The target is the Helicobacter nucleoid-associated protein BKH40_02755, or possibly one domain of it: MFDPKILQNLMGSVQEQIQNYEDEAKNKVFSTKSGGGLVEVKMNGNGEVIDITIDDELLSDKSSLQVLLISAINEANKEVENLKKESAMSKLKDFNLFT

The starting design is a minibinder of 88 residues: SEELKELVRELAAQARAALKKKNLVKVALIMLFFMQILRELAKEGGDEEDYEYFKRSMIERFKEIIKEIEDEEFREVLEKGLEEVEES

Here is the predicted structure of the unmutated complex.
């Protein structure tokens, strides 16, 4: 029979790594822009919007503001998915899975 | 052996839940944990039947989970990793 303490230690290590990744992801912030920079959206690695910057010229143009917000947010979501994928791939490489 | 069945079930359930939330890092870490357990089962002078049971059961379950991954590049990396386990 396999030693239960070894299994328990491995389980604890993996859960700690998951928690550390999730904590790190919240602190990783990036931004996307639309309209040549008239709108900027900042998002963290968990997909939470942290900040939105809007050029004052757009505040009187609701239709353009809406279009540019949608564009920047959709692009930010794509970047979050890319970051998650890259982090997952990096974990596999760091573990020497394919060496 | 009954402890191994419960572990396999739990790991597969956690991986499926992580995939539904698109938490690809957690899927990767659970697969790496499966491989760590497999290495420990091979080292400890443990029961070869437990090793083969755990290996085959986890491979079967992870093949199903990997088929549901939408990102082709991530899916292929995991498939390659699983194939290497099968060949060991």
């Amino acid at each position: 029979m396999f030693d239960p303490k070894i299994l328990q230690n491995l389980m604890g290590s993996v859960q700690e790594q998951i928690q550390n990744y999730e904590d790190e992801a919240k602190n990783k912030v990036f931004s996307t822009k639309s309209g040549g920079g008239l709108v900027e959206v900042k998002m963290n690695g968990n997909g939470e919007v942290i900040d939105i910057t809007i050029d004052d010229e757009l505040l009187s143009d609701k239709s353009s503001l809406q279009v540019l917000l949608i564009s920047a947010i959709n692009e930010a979501n794509k970047e979050v998915e890319n970051l998650k994928k890259e982090s997952a791939m990096s974990k596999l490489k760091d573990f020497n899975l394919f060496t | 052996s009954e402890e191994l069945k419960e572990l396999v079930r739990e790991l597969a359930a956690q991986a499926r839940a992580a995939l539904k939330k698109k938490n690809l890092v957690k899927v990767a870490l659970i697969m790496l944990f499966f491989m760590q357990i497999l290495r420990e089962l091979a080292k400890e002078g443990g029961d070869e039947e437990d090793y083969e049971y755990f290996k085959r059961s986890m491979i079967e379950r992870f093949k199903e989970i990997i088929k549901e991954i939408e990102d082709e590049e991530f899916r292929e990396v995991l498939e390659k990793g699983l194939e290497e386990v099968e060949e060991s």

The site spans a helical stretch near each end of the target, plus the loops at both tips. Labels such as F95 always mean target residues, while binder residues go by position. All structures and binding effects here are computed; none comes from an experiment.

## Candidate 1: the middle of helix 2

Is there any predicted binding penalty from L to V at position 32, M to G at 35, Q to R at 36 and R to N at 39?

Prediction: None; it's a bonus, and this becomes the running best.

The starting design has no reliable placement on the target. Now the binder's valine and arginine both rest against the target's F95, while positions 35 and 39 make no lasting contact. That aromatic ring plausibly provides a foothold, though no single mutation can be credited.

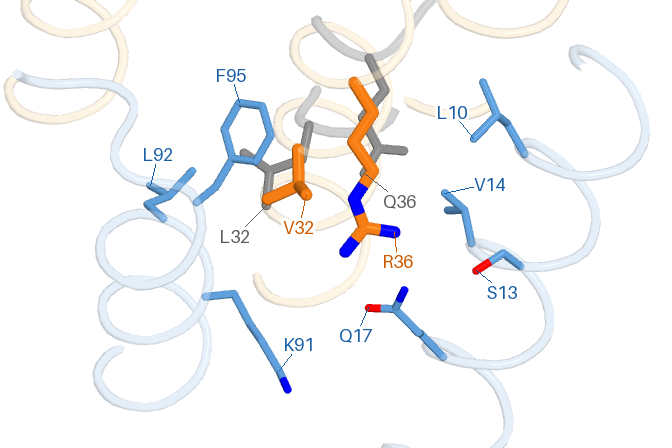
Positions 32 (L to V) and 36 (Q to R) near target F95, with old side chains gray, new ones orange and target residues blue. Throughout, dashed lines are the polar contacts of just the one model drawn; the text counts only contacts that most of the models share.

## Candidate 2: methionine at 41

Does L to M at position 41 tighten or loosen the modelled complex?

Prediction: Neither; it is about the same, so leucine stays.

Both side chains pack against the target's F2 from helix 2. They are hydrophobic and similar in size, which may make them interchangeable here.

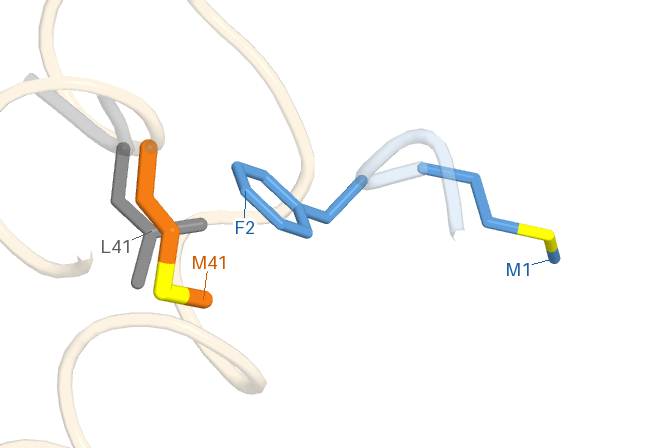
L to M at position 41, with target M1 and F2.

## Candidate 3: helices 2 and 4

In which direction do F to N at position 33, A to R at 42 and G to F at 81 push predicted binding?

Prediction: Upward, and all three carry forward.

Position 33 gives up packing on L10 and M11, keeps V14 and gains a hydrogen bond to Q17. Position 42, previously without steady contact, hydrogen-bonds to the backbone of F98. In helix 4, glycine only grazed L97 and F98, whereas phenylalanine packs against L92 and F95. Covering those hydrophobic side chains could well help.

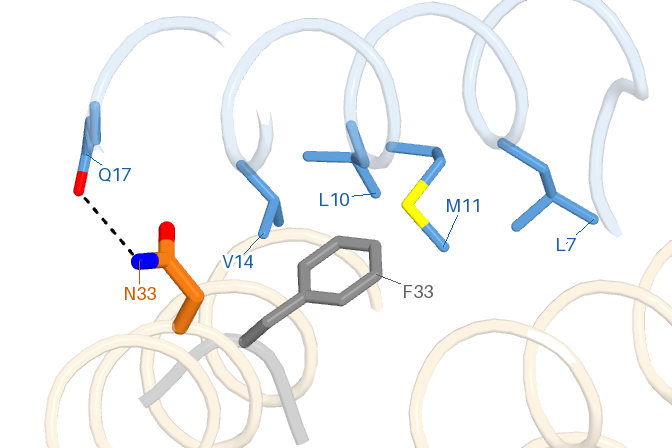
F to N at position 33, with target L10, M11, V14 and Q17.

## Candidate 4: two rings and a valine

Would you expect L to Y at position 4, R to W at 36 and D to V at 50 to loosen the binder's modelled hold?

Prediction: Yes, it loosens, and the running best stands.

Tyrosine meets the target's L7 as leucine did, and tryptophan adds L10 to the existing F95 contact. But position 50 in helix 3 loses F2, as does neighboring position 51. Losses at the target's N-terminus may outweigh the larger ring's extra packing.

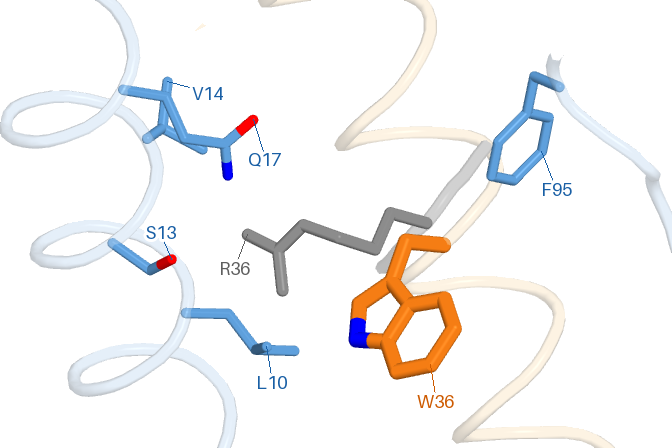
R to W at position 36, with target L10 and F95.

## Candidate 5: shifting charges

Rank S to Y at position 1, R to K at 42, E to R at 44 and E to Q at 73 against the running best: which is predicted to bind more strongly?

Prediction: The running best, by a wide margin.

Position 1 stays off the interface. Lysine at 42 packs on F98 without arginine's backbone hydrogen bond, and loop position 44 keeps I6 but loses F2. Neutral glutamine at 73 still touches M89, but its link to K85 drops from a salt bridge to a hydrogen bond. Any of these losses could contribute.

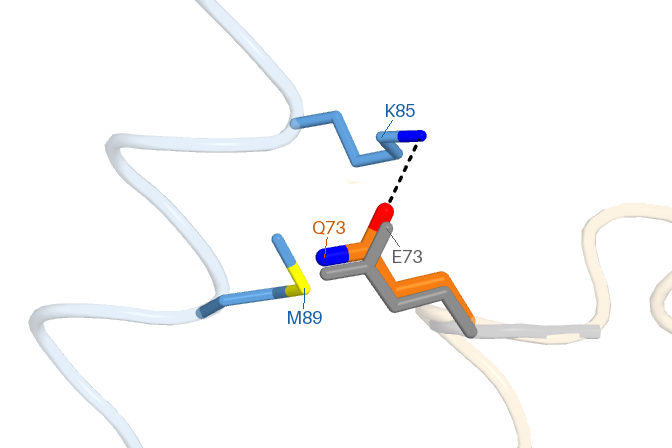
E to Q at position 73, with target K85 and M89.

## Candidate 6: positions 28, 36 and 51

Does the model show a binding penalty for A to Q at position 28, R to Y at 36 and Y to F at 51?

Prediction: Yes, a large one, so none is kept.

Alanine at 28 sits against A88 and L92; the longer, polar glutamine keeps only A88, perhaps because this spot is snug and hydrophobic. Tyrosine at 36 merely brushes L10, S13 and F95, where arginine packed on F95. Position 51 retains F2.

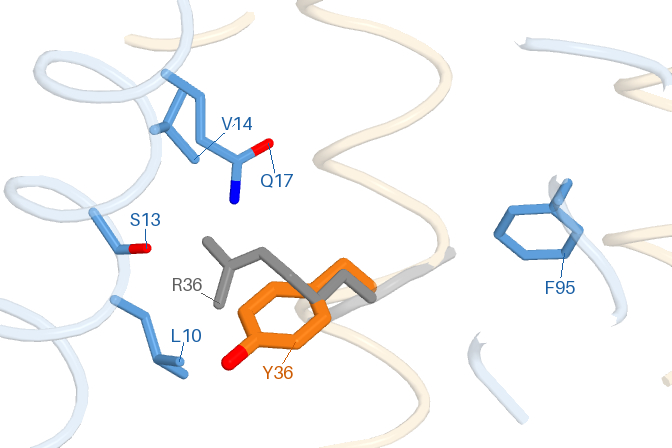
R to Y at position 36, with target L10, S13 and F95.

## Candidate 7: aspartate at 73

In the computational model, does E to D at position 73 tighten or loosen the complex?

Prediction: Neither to any clear degree, and glutamate stays.

The shorter acid loses its packing on K85 and M89 but keeps the K85 salt bridge. It also no longer sits close to the like-charged E86. Those effects may cancel, or the charge pair may matter more than the packing.

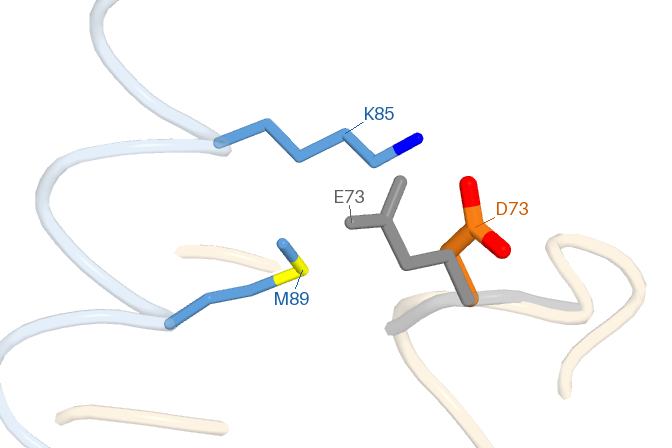
E to D at position 73, with target K85 and M89.

## Candidate 8: alanine in helix 1

Which way does L to A at position 7 push predicted binding?

Prediction: Upward, giving a new running best.

Leucine touched M11; alanine touches both M11 and the target's L7. Elsewhere, helix 1 sheds contacts with P4, L7 and V14, while helix 2 picks up V14, Q17 and K85. The mutation comes alone, so it earns the credit, possibly because a smaller side chain lets the helices settle differently.

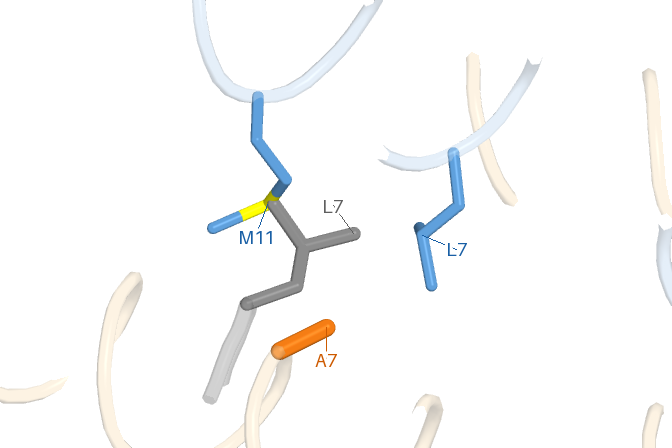
L to A at position 7, with target L7 and M11.

## Candidate 9: positions 26, 33 and 74

Should K to T at position 26, N to L at 33 and F to M at 74 loosen the modelled hold?

Prediction: No, it is essentially unchanged, and the running best stays.

Threonine keeps lysine's contact with I18. Leucine at 33 retains V14 and trades hydrogen bonds to S13 and the L10 backbone for packing on L10 and M11. Methionine at 74 keeps A88 but loses M89 and L92. Hydrophobic gains in one place may offset losses in another.

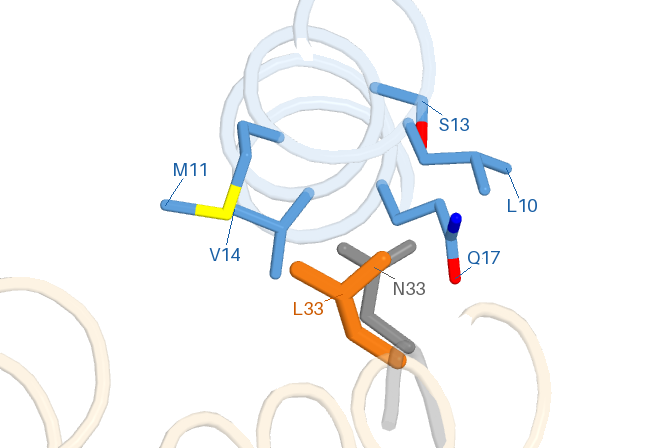
N to L at position 33, with target L10, M11, S13 and V14.

## Candidate 10: both ends of helix 2

Which is predicted to bind more strongly, the running best or a variant with L to K at position 24, E to A at 40 and L to I at 41?

Prediction: The variant, which takes over.

Position 24 still packs on K85, and 41 on F2. Alanine at 40 keeps F2 but loses I6 and L10, while position 44 gains I6. The contacts don't readily explain the result, though removing a charge from this greasy patch might help.

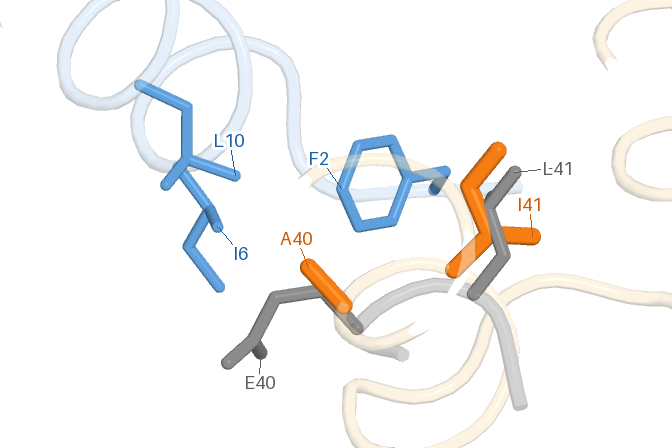
E to A at position 40 and L to I at 41, with target F2, I6 and L10.

## Candidate 11: along helix 2

Any predicted binding penalty from L to M at position 29, R to T at 36 and I to K at 41?

Prediction: Yes, a heavy one, and all three are dropped.

The variant cannot be placed reliably, so its contacts are unknown. Previously, position 29 packed on Q17, I18 and K91, position 36 on L10 and F95, and position 41 on F2. Shortening the side chain at 36 and putting a charge beside F2 are both plausible causes.

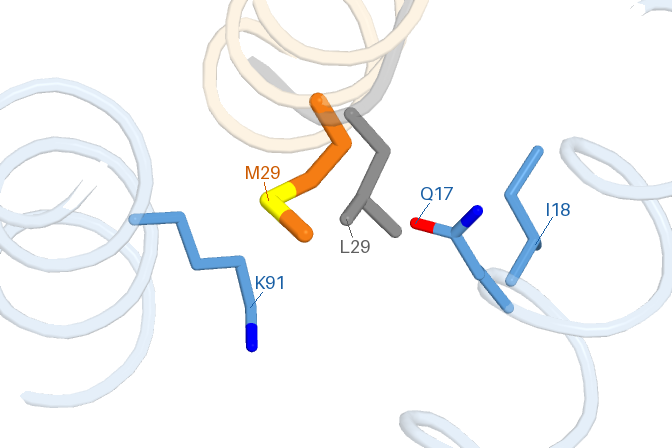
L to M at position 29, with the variant overlaid on the earlier pose beside target Q17, I18 and K91.

## Candidate 12: positions 29, 50 and 72

Do L to I at position 29, D to E at 50 and E to K at 72 tighten or loosen the modelled complex?

Prediction: They tighten it and join the running best.

Isoleucine keeps Q17, I18 and K91 and adds Y21. Aspartate at 50 only skimmed M1 and F2; glutamate, one carbon longer, packs on both and hydrogen-bonds to the F2 backbone, apparently thanks to its reach. Position 72 has no steady contact either way.

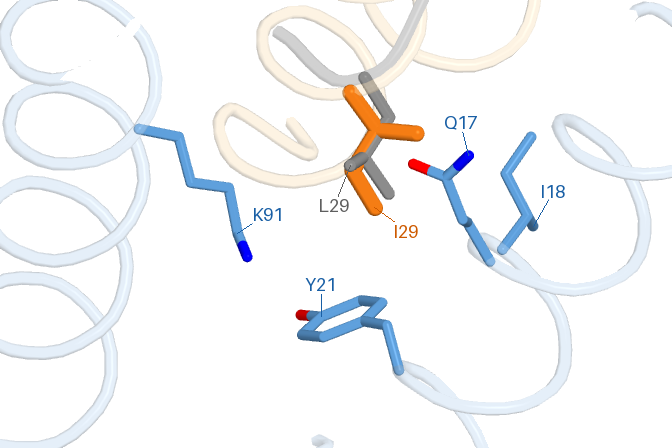
L to I at position 29, with target Q17, I18, Y21 and K91.

## Candidate 13: positions 3, 30 and 73

Where do E to R at position 3, I to M at 30 and E to D at 73 send predicted binding?

Prediction: Sharply downward, so none carries forward.

Position 3 loses P4, position 30 loses I18, and position 73 loses M89 and K85, salt bridge included. Aspartate kept that bridge in candidate 7, so its effect seems to depend on the surrounding residues and pose.

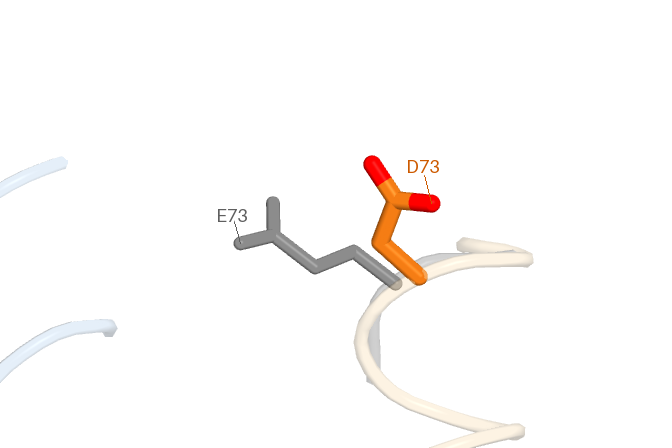
E to D at position 73, with the old binder overlaid on the new pose and no target residue near enough to draw.

## Candidate 14: positions 39, 45 and 50

Would you expect N to W at position 39, G to Y at 45 and E to I at 50 to loosen the modelled hold?

Prediction: Yes, it loosens, and the running best remains.

Tryptophan adds L97 to its F98 packing but loses asparagine's bond to the F98 backbone. In the loop, tyrosine spreads over M1, F2, D3 and I6, replacing glycine's backbone hydrogen bond to M1 with a bond to the D3 backbone. Isoleucine retains only packing on F2. Added bulk seems a poor substitute for the original hydrogen bonds.

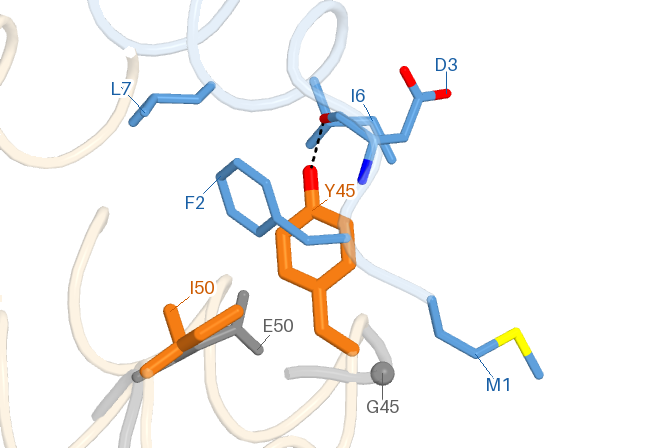
G to Y at position 45 and E to I at 50, with target M1, F2, D3 and I6.

## Candidate 15: shorter side chains

Rank E to D at position 3, K to A at 26 and E to D at 50 against the running best: which has the stronger predicted binding?

Prediction: Neither; they look equivalent, and nothing is adopted.

The aspartates only graze the target, at P4 and L7 from position 3 and at F2 from position 50, which loses its hydrogen bond. Alanine keeps I18 but gives up Y21 and a salt bridge with E22. These contacts may be dispensable, or offset by gains such as position 23's hydrogen bond to E22.

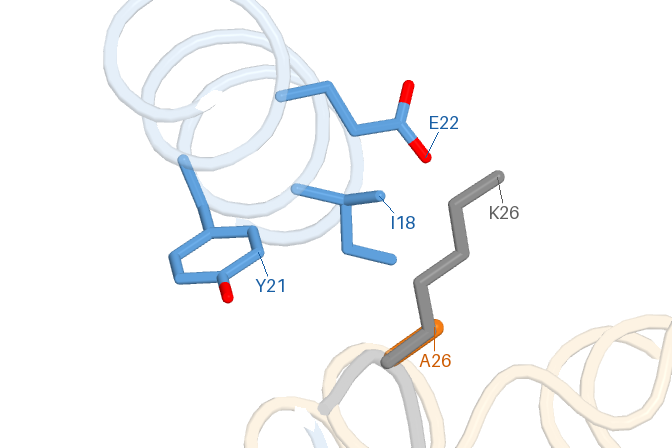
K to A at position 26, with target I18, Y21 and E22.

## Candidate 16: positions 11, 36 and 45

Is a binding penalty predicted for L to F at position 11, R to Q at 36 and G to R at 45?

Prediction: Yes, a penalty, so these are set aside.

Phenylalanine keeps M11 but loses V14, and glutamine packs on F95 as arginine did. Position 45 loses its backbone bond to M1, as it did with tyrosine. Glycine's flexibility may be what permits that pairing.

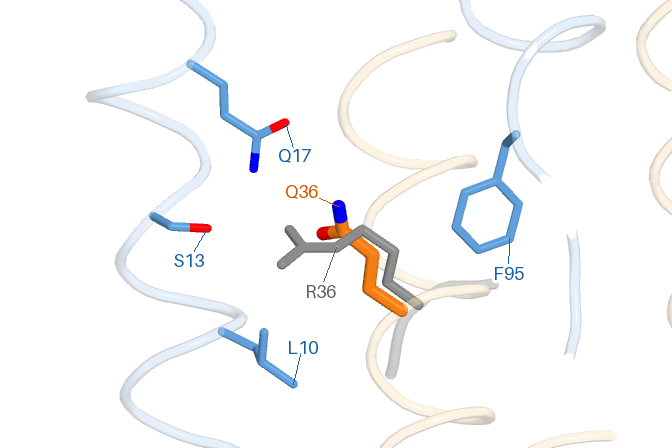
R to Q at position 36, with target L10 and F95.

## Candidate 17: helices 2 and 3

In the model, do I to R at position 30, N to L at 33, A to P at 40 and E to Y at 50 tighten or loosen the complex?

Prediction: They loosen it greatly and are not kept.

Position 30 shifts from I18 to V14, and position 33 swaps its Q17 hydrogen bond for packing. Proline, which tends to disrupt helices, leaves F2 and just brushes I6. Tyrosine keeps F2 but loses M1 and the backbone bond. Leucine at 33 was tolerated in candidate 9, so the others are likelier causes.

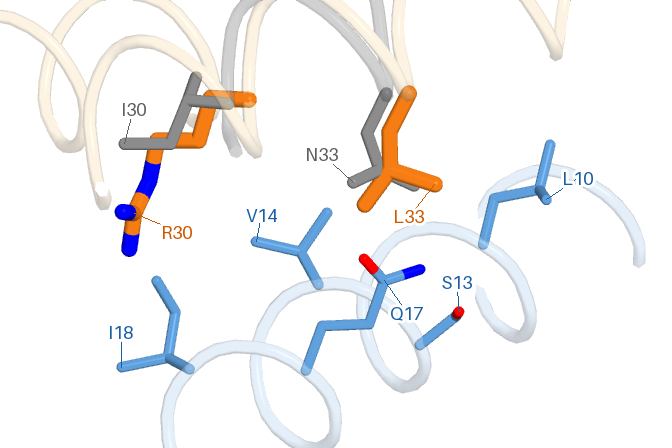
N to L at position 33 and I to R at 30, with target V14, Q17 and I18.

## What this target wants

The overall best is candidate 12, with a confidently modelled interface and predicted binding far stronger than the starting design's: SEELKEAVRELAAQARAALKKKNKVKVAIIMVNFGRILNAIRKEGGDEEEYEYFKRSMIERFKEIIKEIEDKEFREVLEKFLEEVEES

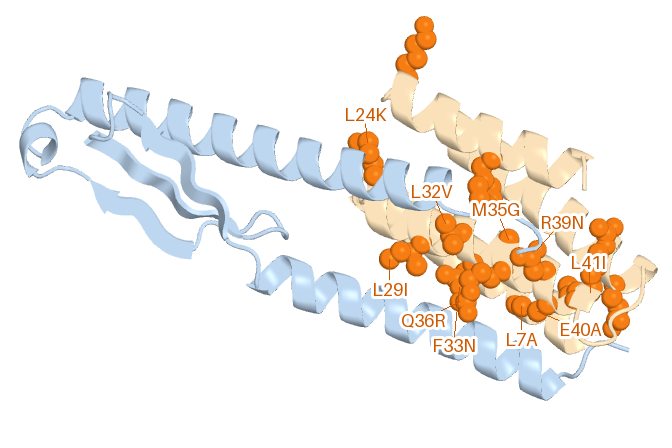
The final complex, with the target pale blue, the binder pale orange and side chains that differ from the start as orange spheres.

The predictions favor hydrophobic cover for the target's L92 and F95, supplied by alanine at binder position 28, valine at 32 and phenylalanines at 74 and 81, with arginine at 36 against F95. Along the target's N-terminal helix, they favor small alanine at 7, leucine at 11 and isoleucines at 29 and 30. Beside F2, alanine at 40 and a medium-sized hydrophobic residue at 41 fit well.

Polar contacts complete the modelled interface: glycine at 45 and glutamate at 50 bond to the backbone of M1 and F2, asparagine at 39 to that of F98, and acids at 71 and 73 pair with K85.

The predictions disfavor replacing arginine at 36 or glycine at 45, putting hydrophobic residues at 50, and losing the charge pair at 73. Glutamine at 28, proline at 40 and lysine at 41 also look risky. Each of these warnings comes from mutations made in groups, so the individual blame remains uncertain.